Researcher: The site on this target, a ketopantoate reductase N-terminal domain-containing protein, mixes greasy methionines, prolines and leucines with charged arginines. How does a minibinder cover the first group while accommodating the second?

The target sequence is MRILVYGCGVIGSLTAHELIRAGNDVTVLARGRWKEVLEQEGLVIGHRPSMRTTRDRPRIIDTLDAEDRYDLIVVVMQWTQLPAVIPSIAKNTSPAVLLIGNNPDPSATIEGLRAHDDGKTVLFGFQMSAGHRDEHRVVSFHMGVPITIGAAQGEASAPERSLVERAFVGSRCRLTWEKNMAEWLAAHLALVLPTVYLCRSTGFNLKRASWGDAGRILDAVKEARALLRDLGMSVNDKEDAGFEAGAGRALAQATLWLMAKTPAGRLAASDHCRNAPDEMDALDQAFEDMRAGSALTMPTWDALRRASHITP

The starting binder is MEEEFDLSEEELKEYVEILTAYIIILILTRDFLKKNGASEKQIEKFKIFRDFVEEYGNDFIEYLKS

Modeller: It lays two helices and a short strand against that surface. Every structure and effect here comes from prediction, with nothing measured at the bench.

Researcher: What happens with A21S and I25K? The binder's Ala21 grazes target Thr262, and its Ile25 rests on target Thr255.

Modeller: Predicted affinity is far lower, and no reliable bound arrangement emerges. Putting a charge and a hydroxyl on a nonpolar helix face may be costly, though their effects can't be separated.

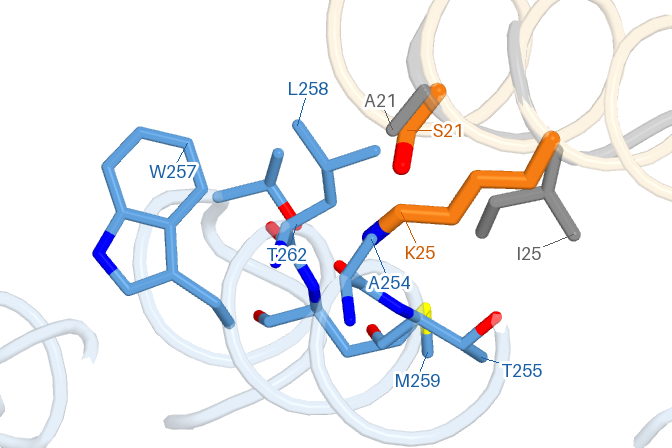
A21S and I25K overlaid on the earlier pose near Thr255, Leu258 and Thr262, with old side chains gray, new ones orange and target residues blue. The close-ups each come from a single predicted structure, whose polar contacts are dashed; some don't hold up in repeat predictions, and the text doesn't count them.

Researcher: And L7W, Y22R and K41R? On the binder, Leu7 meets target Met51, Tyr22 lies against target Pro49, Met143 and Met259, and Lys41 touches target Glu239.

Modeller: This design ranks far worse, without a dependable pose. I suspect the arginine placed among nonpolar side chains at position 22, but the other mutations could contribute.

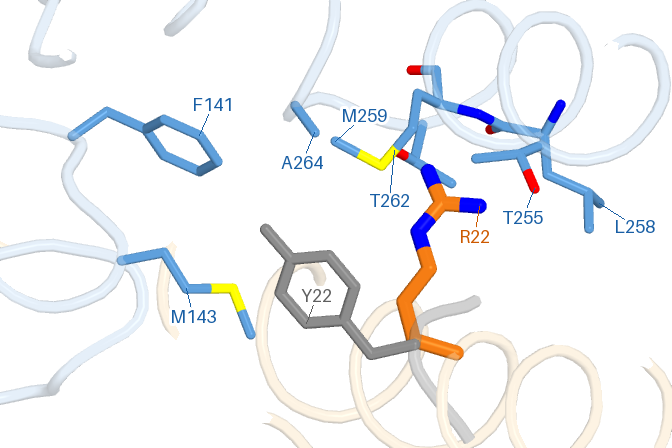
Y22R overlaid on the earlier pose near target Phe141, Met143 and Met259.

Researcher: What about D6E, F32Y and K41E? Binder Asp6 pairs with target Arg137, binder Phe32 covers target Ala247, Gly248 and Leu251, and binder Lys41 meets target Glu239.

Modeller: The calculation strongly disfavors them. The binder's placement becomes uncertain, leaving no contacts to explain why. The starting sequence remains the working design.

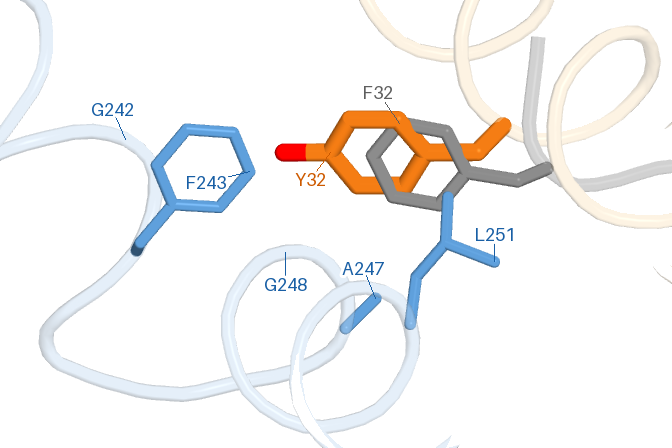
F32Y near target Ala247, Gly248 and Leu251.

Researcher: Take F52D alone. That ring on the binder's second helix sits against target Met143 and Gly144.

Modeller: It is predicted to improve binding and enters the working design. Binder Asp52 still touches target Met143 and adds a salt bridge to target Arg174. At this edge of the nonpolar patch, pairing with a charge seems worth more than a ring.

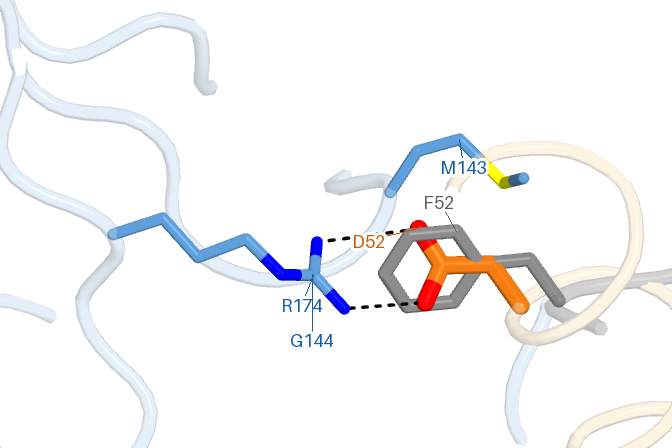
F52D beside target Met143, Gly144 and Arg174.

Researcher: How do E4V, Y22F and F32Y fare? Binder Glu4 makes a backbone hydrogen bond with target Thr53, while the binder's Tyr22 and Phe32 occupy the nonpolar patches I described.

Modeller: Predicted affinity is higher, so all three carry forward. Each keeps the same partners, so contacts don't explain the gain. Valine generally suits strands, and phenylalanine spares a hydroxyl from burial, but no mutation earns individual credit.

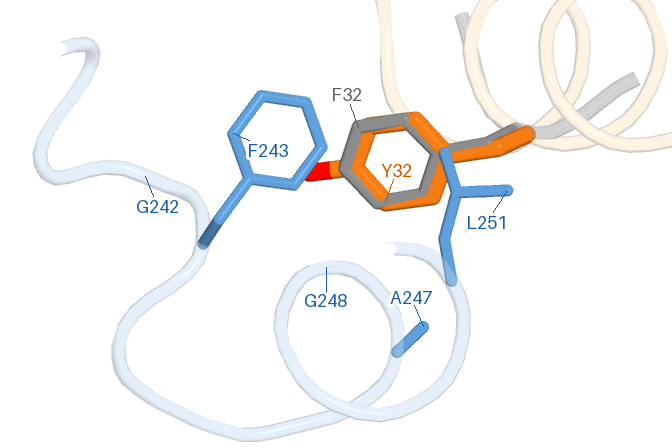
F32Y alongside target Phe243, Ala247, Gly248 and Leu251.

Researcher: And D6E by itself? In the working design, binder Asp6 only brushes target Met51 and Thr53.

Modeller: It ranks about the same and isn't kept. Binder Glu6 brushes the same residues, so the extra carbon apparently finds little to do.

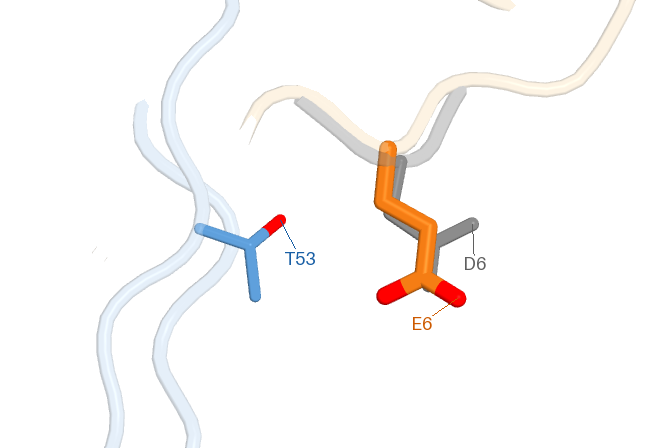
D6E near target Thr53.

Researcher: What of E3S with L12M? Binder Glu3 lies against target Arg52 and Thr54, forming a salt bridge with the arginine. Binder Leu12 hardly reaches target Met51.

Modeller: The pair is predicted to impair binding. Binder Ser3 only skims the target strand, and the salt bridge is gone. That loss may outweigh binder Met12 settling against target Met51 and new contacts elsewhere, including binder Lys45 with target Glu239.

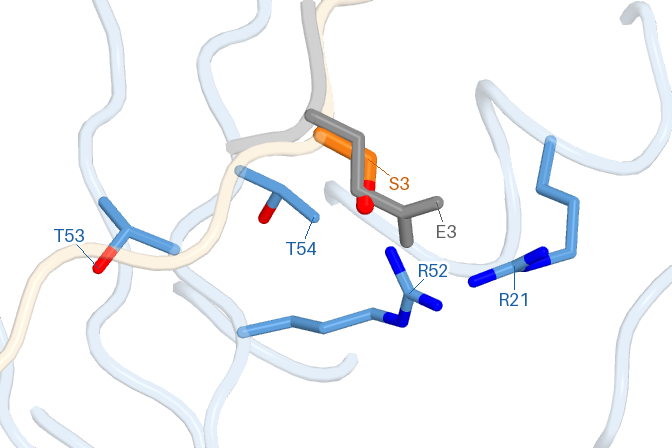
E3S beside target Arg52, Thr53 and Thr54.

Researcher: Suppose D6E comes with I27A. Binder Asp6 is a marginal contact, and binder Ile27 has no consistent target partner.

Modeller: Predicted affinity is essentially unchanged, and the working design stands. Binder Glu6 stays marginal and Ala27 stays off the interface, which may explain the tolerance. Binder Lys45 pairs with target Glu239, to no evident benefit.

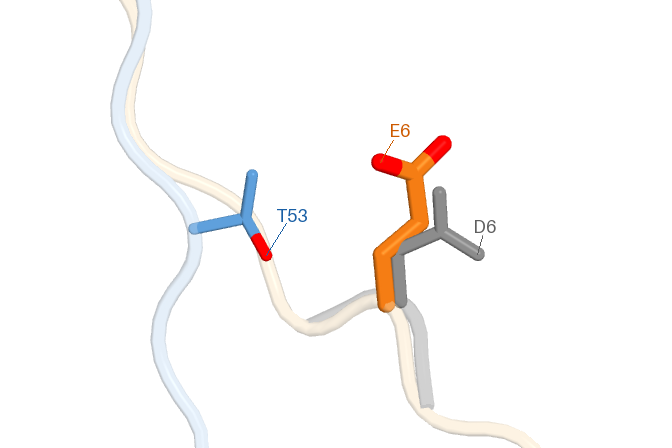
D6E next to target Thr53.

Researcher: Then D52S and Y56E? Binder Asp52 touches target Met143 and pairs with target Arg174. Binder Tyr56 covers target Pro49, Ser50 and Met143 and hydrogen-bonds to the backbone of target His142.

Modeller: They are disfavored by the calculation. Binder Ser52 loses the salt bridge. Binder Glu56 keeps target Met143 and bonds to the backbone of target Gly144, but leaves the proline and serine. Other contacts shift too, with binder Glu11 releasing target Arg137. Losing the charge pair, the ring or both could be responsible.

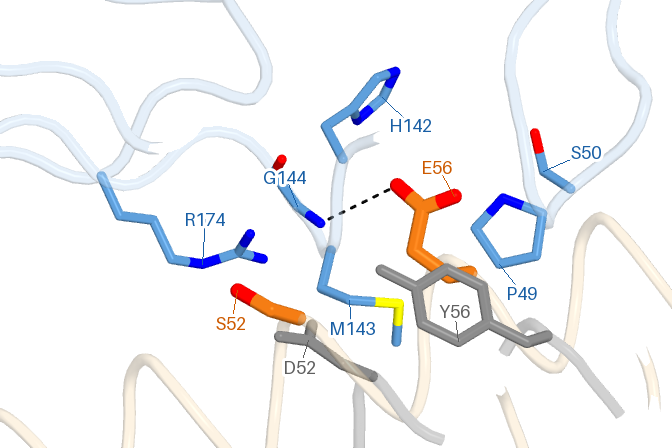
D52S and Y56E among target Pro49, His142, Met143, Gly144 and Arg174.

Researcher: What about D6E with L19M? Binder Asp6 still just grazes the target, and binder Leu19 makes no lasting contact.

Modeller: This ranks better, and both join the working design. Binder Glu6 now also brushes target Arg137, and binder Met19 just reaches target Pro49. Since D6E alone changes little, the flexible methionine probably matters, although such faint contacts hardly explain the gain.

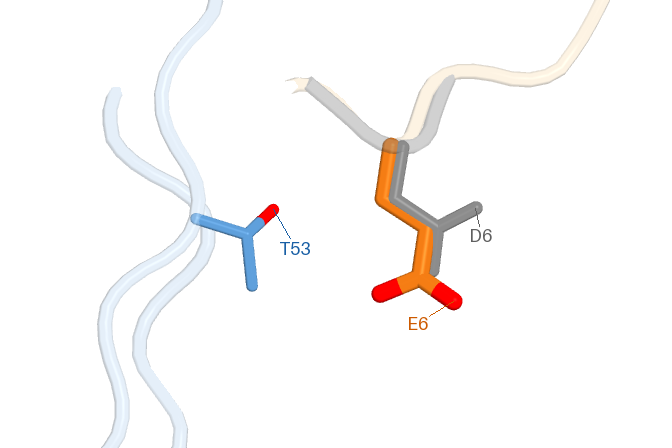
D6E close to target Thr53.

Researcher: And Y32M? The binder's Tyr32 spreads over target Ala247, Gly248 and Leu251.

Modeller: The calculation has no real preference, so tyrosine stays. Binder Met32 keeps the alanine and leucine contacts, suggesting that nonpolar bulk suffices without a ring.

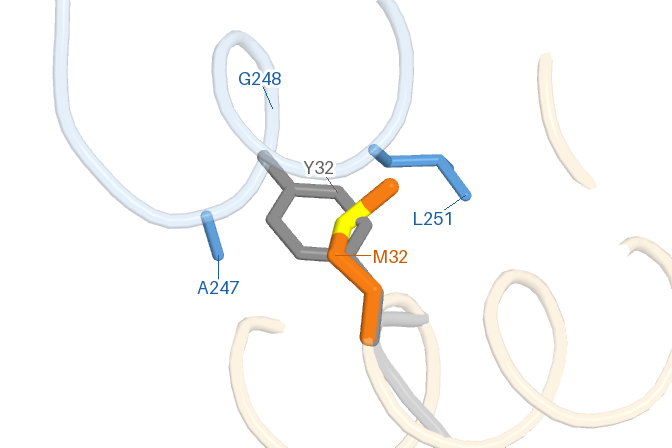
Y32M against target Ala247, Gly248 and Leu251.

Researcher: How about T29S and K41E? Binder Thr29 leans on target Leu251, and binder Lys41 forms a salt bridge with target Glu239.

Modeller: Predicted binding holds about level, and neither is adopted. Binder Ser29 scarcely touches the leucine, and binder Glu41 has no regular partner. That salt bridge appears dispensable, perhaps because water competes for it.

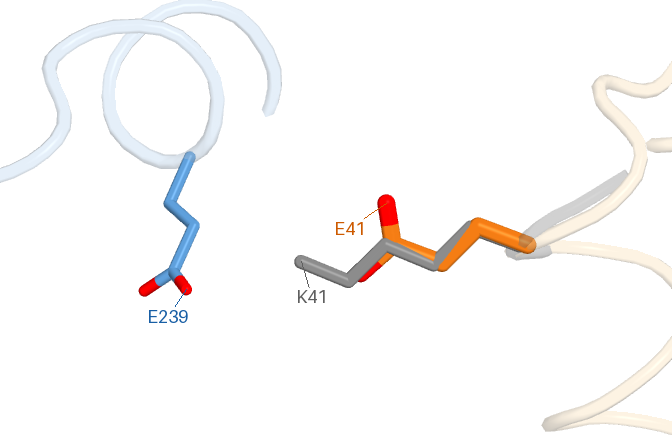
K41E near target Glu239.

Researcher: What does F22Q do? Binder Phe22 nestles against target Pro49, Met143 and Met259.

Modeller: Predicted affinity is lower. Binder Gln22 keeps the methionines but loses the proline, and binder Phe49 leaves target Met143. The binder's Tyr15 and Met19 close on the proline, yet a polar amide seems a poor substitute for an aromatic ring here.

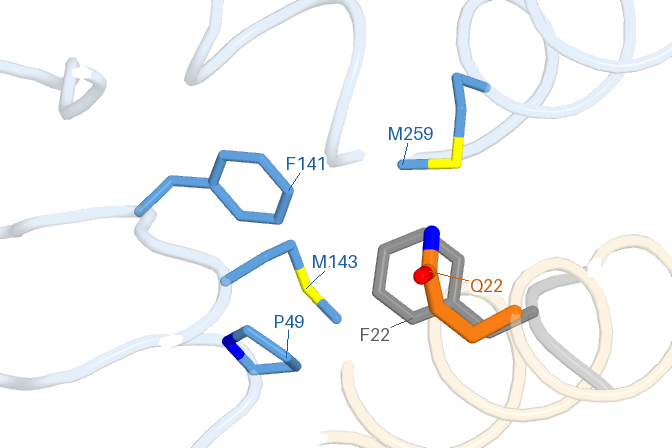
F22Q amid target Pro49, Phe141, Met143 and Met259.

Researcher: And T29S alone, where the binder's threonine meets target Leu251?

Modeller: It ranks level with the working design, which stays. Serine's contact is fainter, so the missing methyl group probably contributes little.

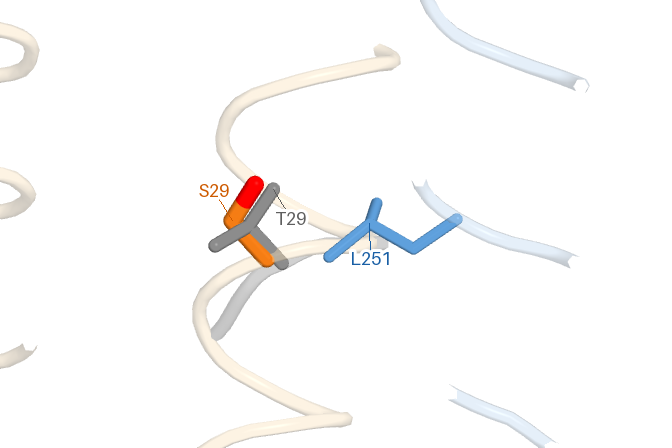
T29S beside target Leu251.

Researcher: What about K41E with F60Y? Binder Lys41 pairs with target Glu239, and binder Phe60 rests on target Met51.

Modeller: Predicted affinity barely moves, and neither is retained. Binder Glu41 trades the salt bridge for a glancing touch on target Lys238. Binder Tyr60 still covers the methionine, so either ring seems adequate.

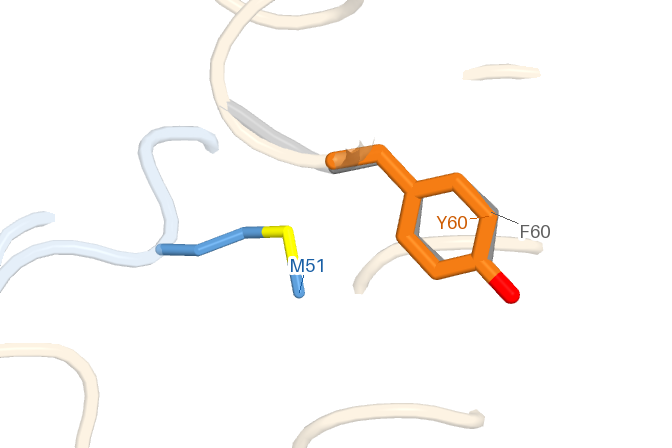
F60Y against target Met51.

Researcher: Which design comes out best overall?

Modeller: The one carrying E4V, D6E, L19M, Y22F, F32Y and F52D. It ranks far better than the start, with a confidently predicted interface.

Its sequence is MEEVFELSEEELKEYVEIMTAFIIILILTRDYLKKNGASEKQIEKFKIFRDDVEEYGNDFIEYLKS

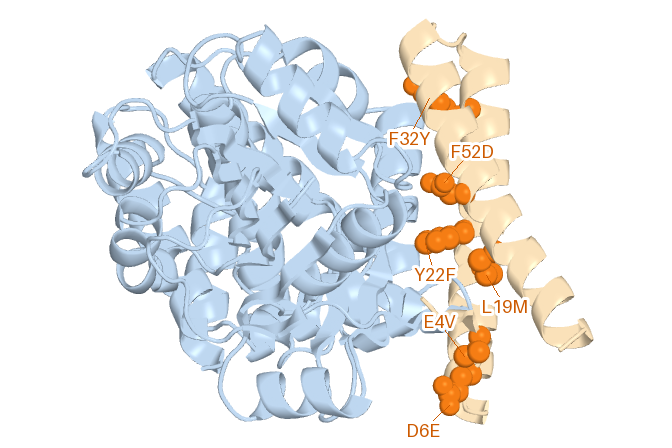
The final complex, with the target pale blue, the binder pale orange and the side chains that differ from the start as orange spheres.

Researcher: So what does this target want from a binder?

Modeller: The predictions favor a nonpolar core with acids around it. That means an aromatic at binder position 22 against target Pro49, Met143 and Met259, and nonpolar bulk at 32 over target Leu251. The best design also keeps binder Ile18 by target Pro263, Ile25 on target Thr255, Tyr56 over target Met143, and several rings around target Met51, though these aren't tested singly.

At the edges, the binder's strand pairs with the target's, and binder Asp52 meets target Arg174. Binder Glu3, Glu11, Glu14 and Asp59 engage other target arginines. Binder positions 27, 29 and 41 look forgiving in the improved designs.

The calculation argues against glutamine at binder position 22. Less certainly, since those mutations come in groups, it argues against charges at 22, 25 or 56 and against removing the acids at 3 and 52.